Q: Which surface of the bacterial addiction module toxin RelE does this 64-residue minibinder cover?

Target: MQYDIVKTKRFKTAYKKVSQLKGFKEDIFVQVVTELAEGNALDATYRDHALMGNLRTFRECHLAPDILLLYQIDKNVLTLALVNIGSHASLFR

Starting binder: MSFLAGFSDSELREFLRQSPEVLERARELARTSDPEAAEQIRHMARIHEEMMADVEEELRRRAQ

Predicted starting complex, target first:
């Protein structure tokens, strides 16, 4: 893998909740994270995109229609940081 | 192939059923947030709407 995977505390906490959701598919999560860690572009259907403004170094992509992965790649230290994961409902509460 | 192919009709339809409420909550949250946060929320809402269109297209494809 090109990037070492690190998980933030926020991601680990959120993952416990999200992994219990009906729409969560672990095989999709593993596939997406593996592609990102190998430095590969995601298929366009995941709607992978940079955030806006001051958050432009963060990216998000879909793992399900309503579940998003927030991540950041730091090319200086070759790290893929899994920053957060959640549904739009939880993000817009 | 879209990753949506891995989801059932019921999962895709439930996403669409919940989407109006999700978007309304996003509009409310943006209205009560500072300008920078509000713009980020509206951007995320636009991405949600794009996913709704993708889901509608996938369901239509399955019906053919």
């Amino acid at each position: 893998m090109q990037y070492d995977i690190v998980k933030t505390k926020r991601f680990k906490t959120a993952y416990k909740k999200v992994s219990q959701l009906k729409g969560f598919k672990e095989d999709i999560f593993v596939q997406v994270v593996t592609e990102l860690a190998e430095g590969n572009a995601l298929d366009a259907t995941y709607r992978d995109h940079a955030l806006m403004g001051n958050l432009r170094t963060f990216r998000e992509c879909h793992l399900a229609p309503d579940i998003l992965l927030l991540y950041q790649i730091d090319k200086n230290v070759l790290t893929l940081a899994l920053v957060n994961i959640g549904s739009h409902a939880s993000l817009f509460r | 192939m879209s990753f949506l192919a891995g989801f059932s009709d019921s999962e895709l339809r439930e996403f669409l059923r919940q989407s109006p409420e999700v978007l309304e909550r996003a509009r409310e949250l943006a209205r009560t947030s500072d300008p920078e946060a509000a713009e980020q929320i509206r951007h995320m809402a636009r991405i949600h709407e794009e996913m709704m269109a993708d889901v509608e297209e996938e369901l239509r494809r399955r019906a053919q």

A: It covers a patch of helices, strand and loops. The binder's opening loop lies against target I28, Y46 and H62 to P65, while its two helices reach target R47, M52, H88 and F92. All structures and effects here come from computational prediction and assessment of the interface, not from measurement.

Q: Binder D54, in the second helix, forms a salt bridge with target R47. What does D54Y do?

A: Computed binding goes down sharply, and the variant cannot be placed reliably. Tyrosine probably sacrifices the charge pairing while adding awkward bulk.

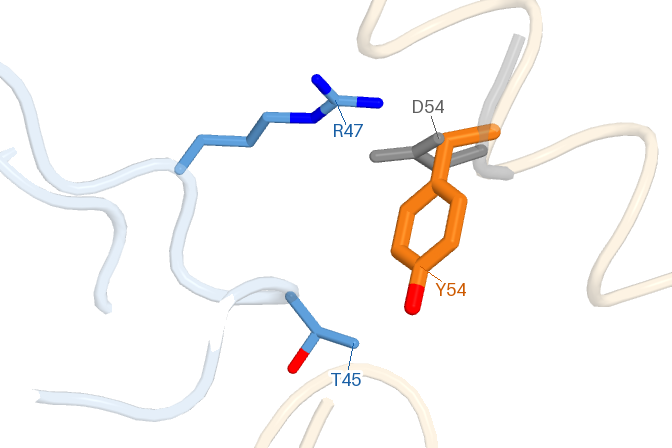
D54Y overlaid on the parent pose near target T45 and R47, with the old side chain gray, the new orange and target residues blue. Only one of the repeated predictions is pictured each time, with dashes for its possible hydrogen bonds; the text counts only contacts that most of the models share.

Q: Binder I41, in the same helix, grazes target F92. What about I41Y?

A: It is predicted to be tolerated. Tyrosine rests against F92 and binder H43 meets target H49, but the extra contact brings no clear gain, so I41 stays.

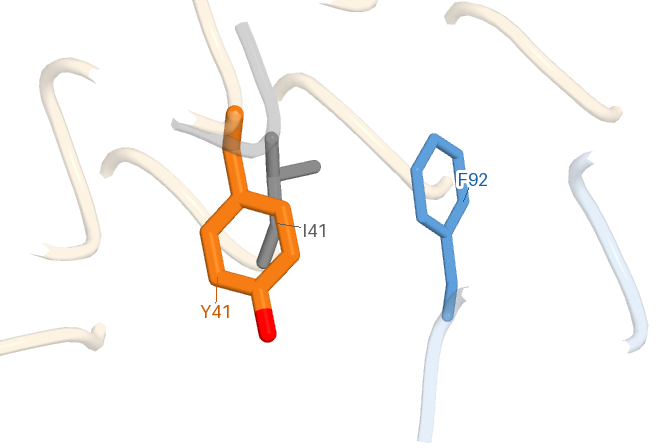
I41Y beside target F92.

Q: Binder loop residue F3 nestles among target I28, T45, Y46, H62, L63 and A64. And F3G?

A: It is predicted to destabilize the complex severely, leaving no dependable pose. Glycine presumably leaves this largely nonpolar pocket empty.

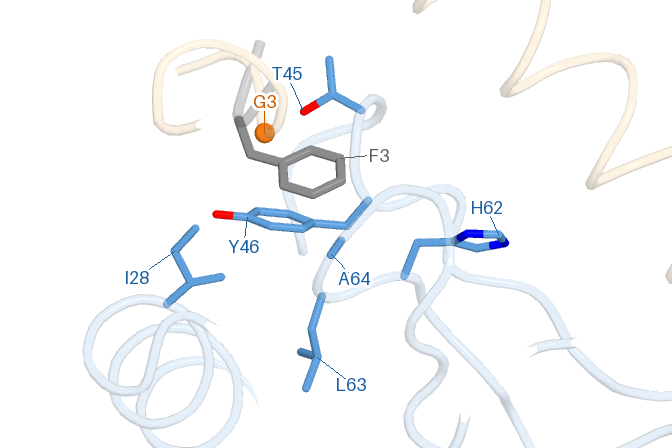
F3G among target I28, Y46, H62 and L63.

Q: Binder E36, in the second helix, hydrogen-bonds to target N54. How does E36A fare?

A: Computed binding is about level. Alanine makes no lasting contact, suggesting the bond is dispensable. The parent sequence stays unchanged.

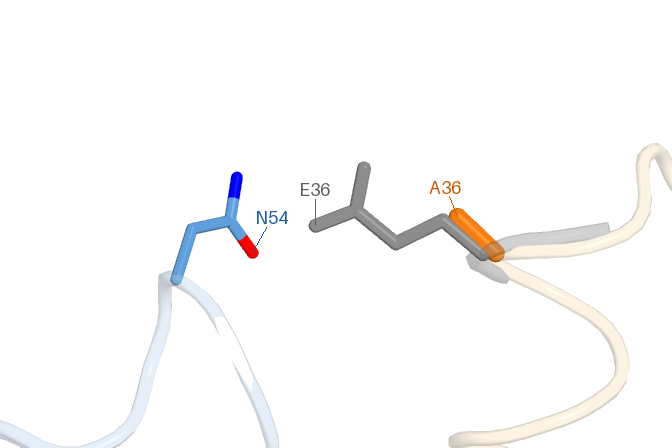
E36A near target N54.

Q: One turn along, binder E39 leans on target M52. What follows from E39K?

A: The charge reversal is predicted to be tolerated, but is not kept. Lysine only brushes M52, so that contact seems to contribute little.

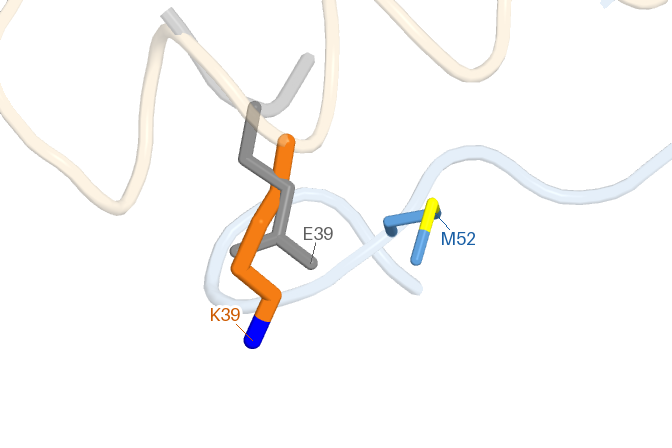
E39K near target M52.

Q: Binder E50, also in the second helix, makes another salt bridge to target R47. What about E50L?

A: Computed binding goes up, and this variant becomes the parent sequence. Leucine lies against R47, plausibly covering the arginine's hydrocarbon stretch while binder D54 supplies the countercharge.

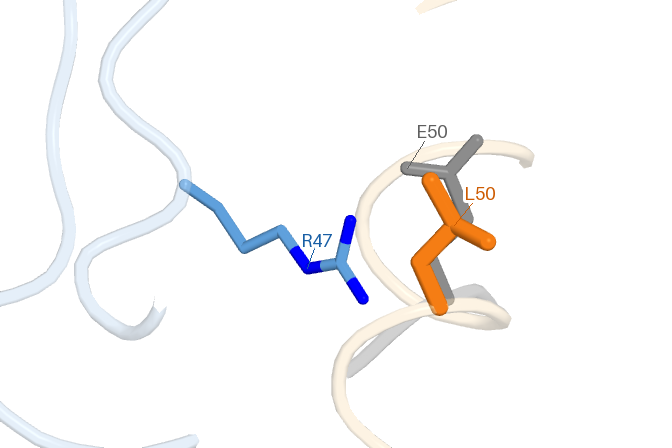
E50L beside target R47.

Q: F3K/L50E changes the binder's pocket phenylalanine and its leucine on target R47. What happens?

A: The pair is predicted to be very damaging, with no reliable placement. Glutamate at 50 supported a pose before, so burying lysine is the likelier culprit, though that edit is not isolated.

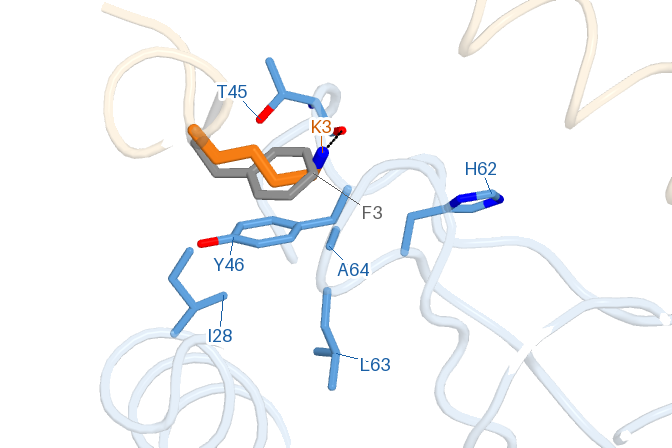
F3K among target I28, Y46, H62 and L63.

Q: Binder loop residue F7 touches target K25, I28, A64 and P65. And F7W?

A: Computed binding goes down steeply. Tryptophan keeps the other partners but loses I28, while target T45 loses its contact with binder S2 and its hydrogen bond to the F3 backbone. The larger ring may displace the loop.

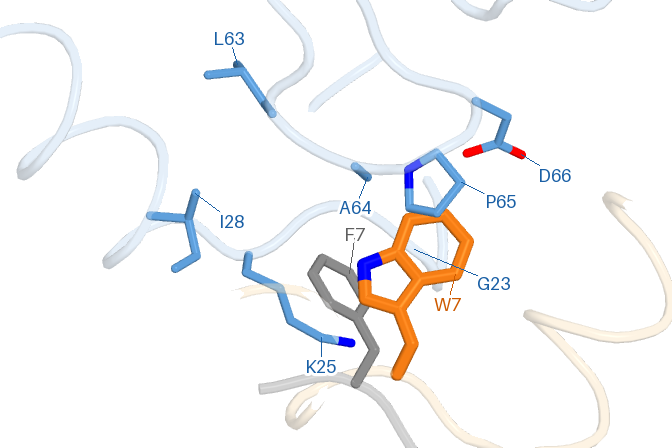
F7W near target K25, I28, A64 and P65.

Q: Binder M44, in the second helix, rests on target L91 and F92. What does M44Q do?

A: Computed binding hardly moves, so methionine stays. Glutamine hydrogen-bonds to target E60 and touches H88 and F92, perhaps offsetting the lost L91 contact.

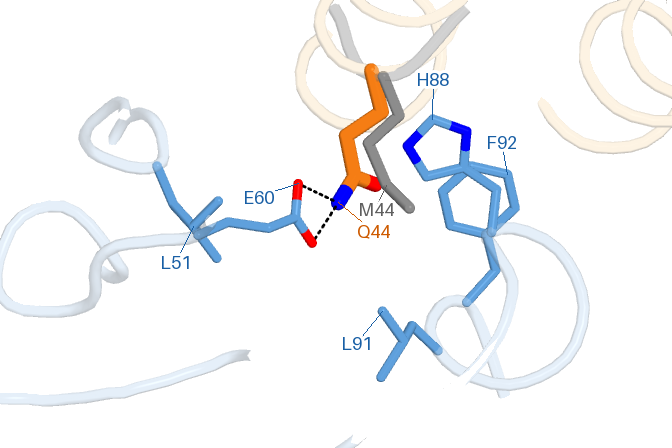
M44Q near target E60, H88, L91 and F92.

Q: Binder F3 sits in its pocket, its backbone hydrogen-bonded to target T45. What about F3Y?

A: It is predicted to destabilize the complex greatly, and no trustworthy pose emerges. The pocket may have neither room nor a partner for the added hydroxyl.

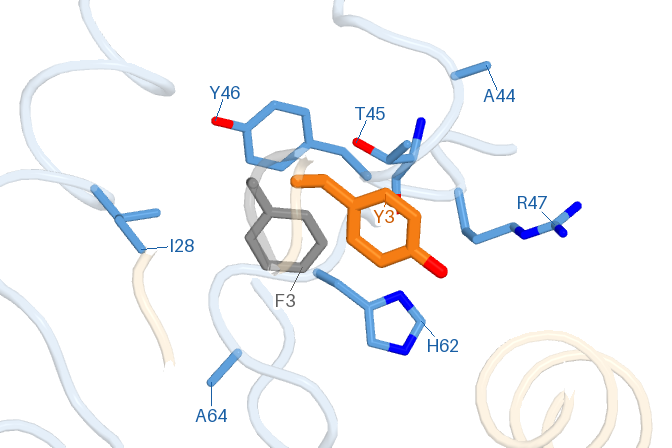
F3Y overlaid on the parent pose near target I28, T45, Y46 and H62.

Q: Returning to binder M44, against target L91 and F92, how does M44E fare?

A: It is predicted to stabilize the complex and joins the parent sequence. Glutamate keeps F92 and hydrogen-bonds to target H49. That bond may outweigh the nearby negative charge of target E60, although it does not persist in later models.

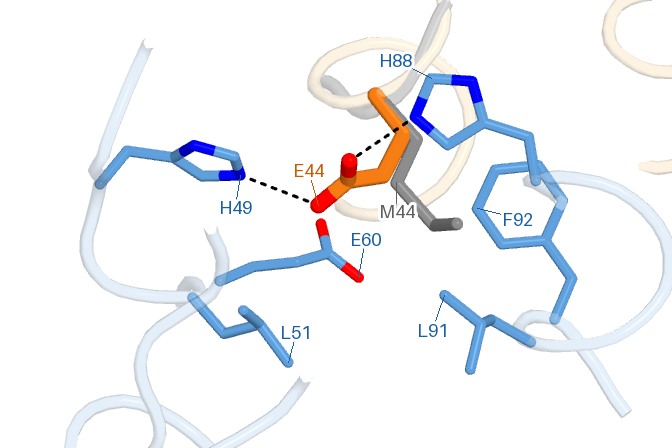
M44E near target H49, E60 and F92.

Q: Binder loop residue G6 skims target K25, while A37 in the second helix has no regular partner. What about G6N/A37D?

A: The pair is predicted to be advantageous, and both are kept. N6 settles against target I28, and D37 makes no steady contact. Better loop packing could contribute, but neither edit can be credited alone.

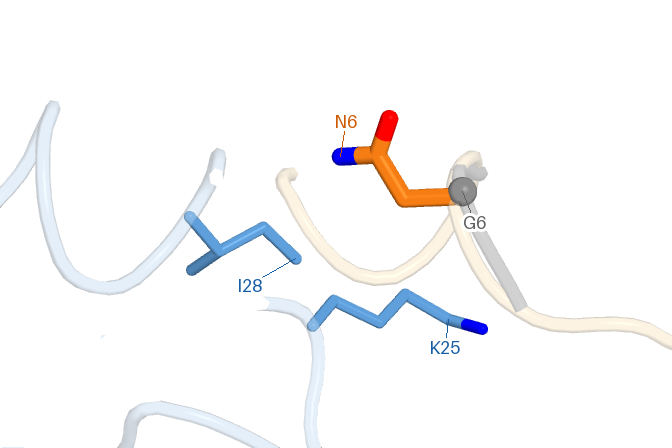
G6N near target K25 and I28.

Q: M1R/E36A changes the binder's first residue, which has no steady contact, and its hydrogen-bond partner for target N54. The result?

A: Computed binding is essentially unchanged, and neither is kept. R1 just reaches target D43 and A36 loses the bond, both apparently minor changes.

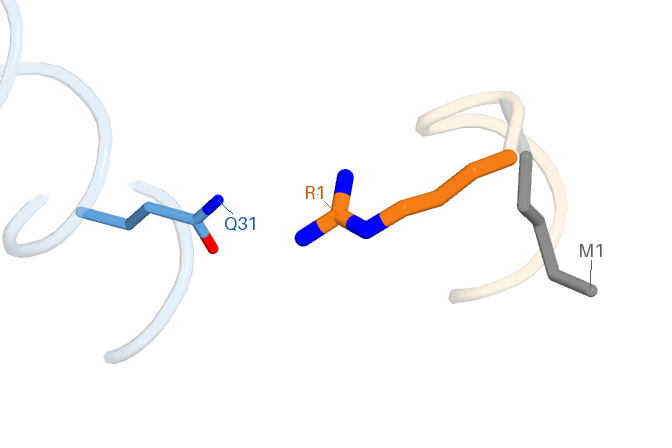
M1R near target Q31.

Q: E36A/R62Q changes that same partner of target N54, plus binder R62, which lies off the interface late in the second helix. What happens?

A: Computed binding goes up, and both enter the parent sequence. Neither new residue holds onto the target, so contacts do not explain the gain. E36A was neutral earlier, which hints at R62Q or the combination.

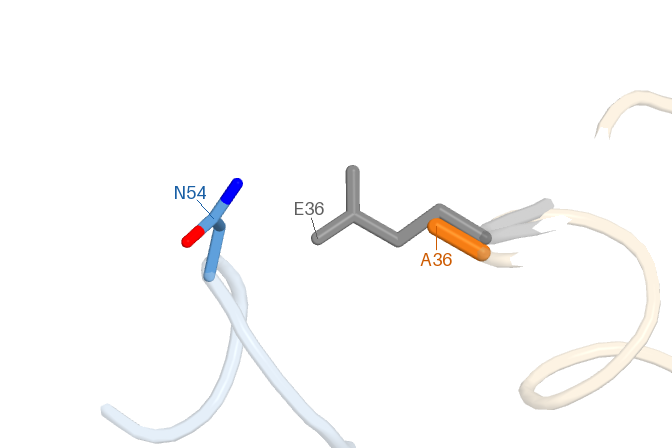
E36A beside target N54.

Q: Binder F15, in the first helix, lies on target P65 and D66. And F15Y?

A: It is predicted to be strongly damaging. Tyrosine keeps both contacts and adds a hydrogen bond to the P65 backbone, so the contacts leave the loss unexplained. Stripping water from the hydroxyl might cost more than the bond returns.

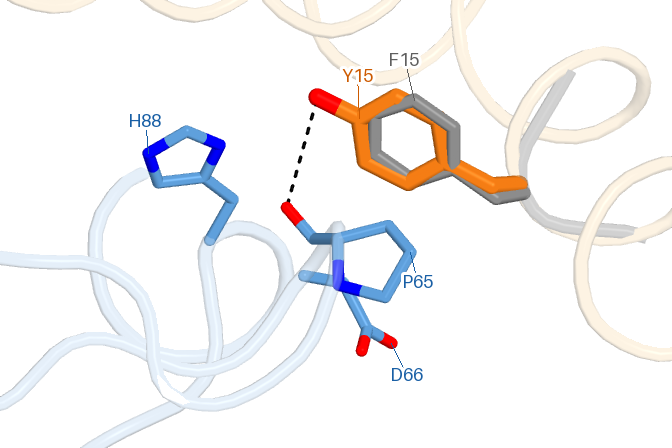
F15Y near target P65, D66 and H88.

Q: Binder L12 in the first helix grazes target P65, and V55 in the second presses against it. What about L12E/V55K?

A: Computed binding goes far down, with no convincing pose. Two charges may spoil the nonpolar packing around the proline or between the helices; their separate effects are unknown.

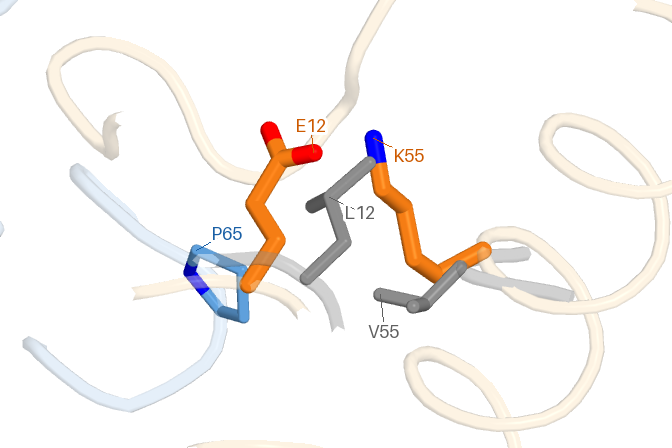
L12E/V55K overlaid on the parent pose near target P65.

Q: Binder E44 now touches target F92 and sits near the like-charged E60. What does E44Q do?

A: It is predicted to destabilize the complex, so glutamate stays. Glutamine keeps F92 and hydrogen-bonds to E60, which looks favorable and does not explain the result. The negative charge may suit the wider surroundings.

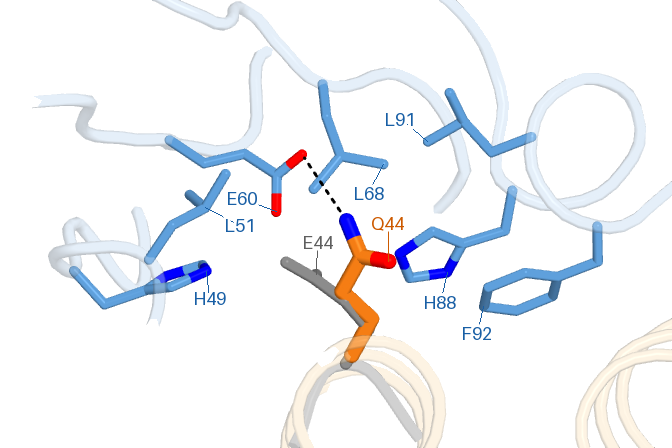
E44Q near target H49, E60 and F92.

Q: Binder M1 now brushes target D43. How does M1R fare alone?

A: It is predicted to be tolerated, without gain, and is not kept. Arginine finds no lasting partner, probably because this end of the chain is peripheral.

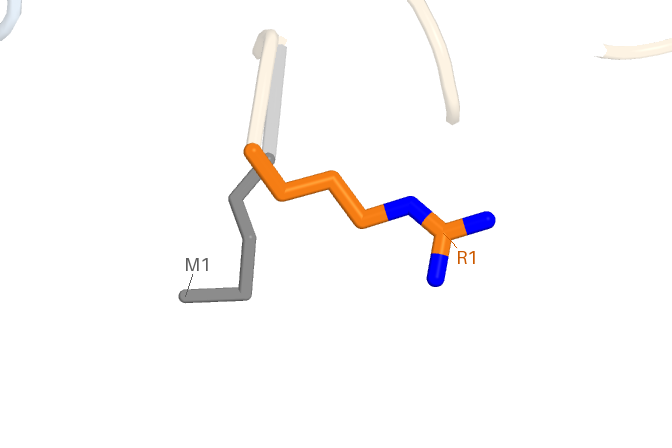
Close-up of M1R on the binder.

Q: F3W/N6E changes the binder's pocket phenylalanine and its asparagine on target I28. What follows?

A: Computed binding goes down heavily. W3 keeps the pocket contacts and hydrogen-bonds to target T45, but binder S2 loses T45. E6 still touches I28 and lies near negatively charged target D27. Crowding, repulsion or both could be responsible.

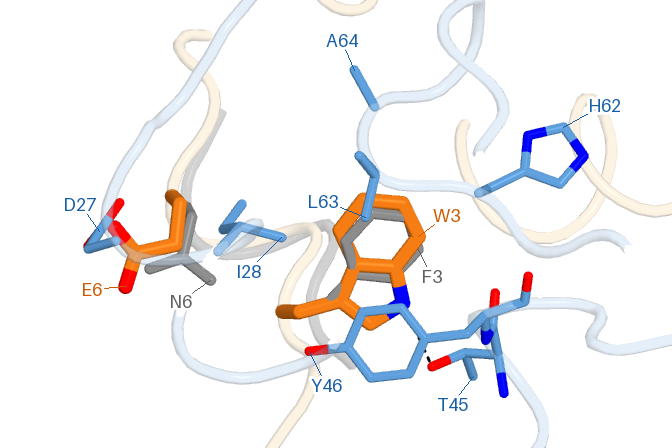
F3W/N6E near target D27, I28, T45 and Y46.

Q: Which design comes out best overall?

A: The one carrying G6N/E36A/A37D/M44E/E50L/R62Q, with computed binding far above the start and a confidently modelled interface.

Final binder: MSFLANFSDSELREFLRQSPEVLERARELARTSDPADAEQIRHEARIHELMMADVEEELRRQAQ

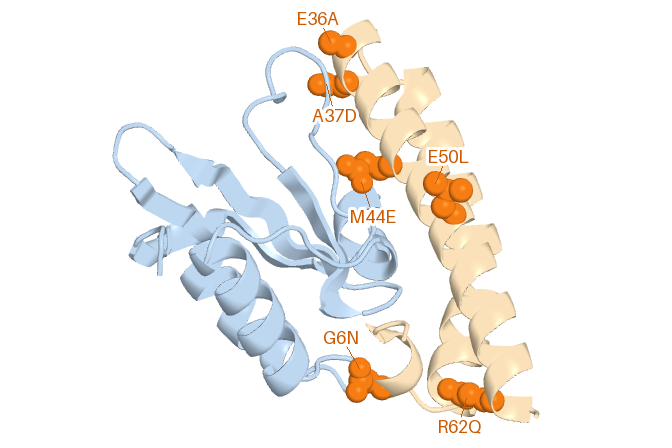
The final complex, with the target pale blue, the binder pale orange and side chains that differ from the start as orange spheres.

Q: What does this target want from a binder?

A: The predictions favor phenylalanine at binder position 3, in the pocket by target Y46 and H62, and at 7 and 15 around target P65. At target R47 they favor aspartate at binder 54 with leucine at 50, and beside target F92, glutamate at 44 over methionine or glutamine. Binder positions 1, 36, 39 and 41 appear permissive.

They argue against shrinking F3, enlarging F7, adding a hydroxyl to F3 or F15, or trading D54 for tyrosine. Paired edits also caution, less certainly, against charges at binder 3, 12 and 55 or an acid near target D27. An extra hydrogen bond alone is a poor guide to better computed binding.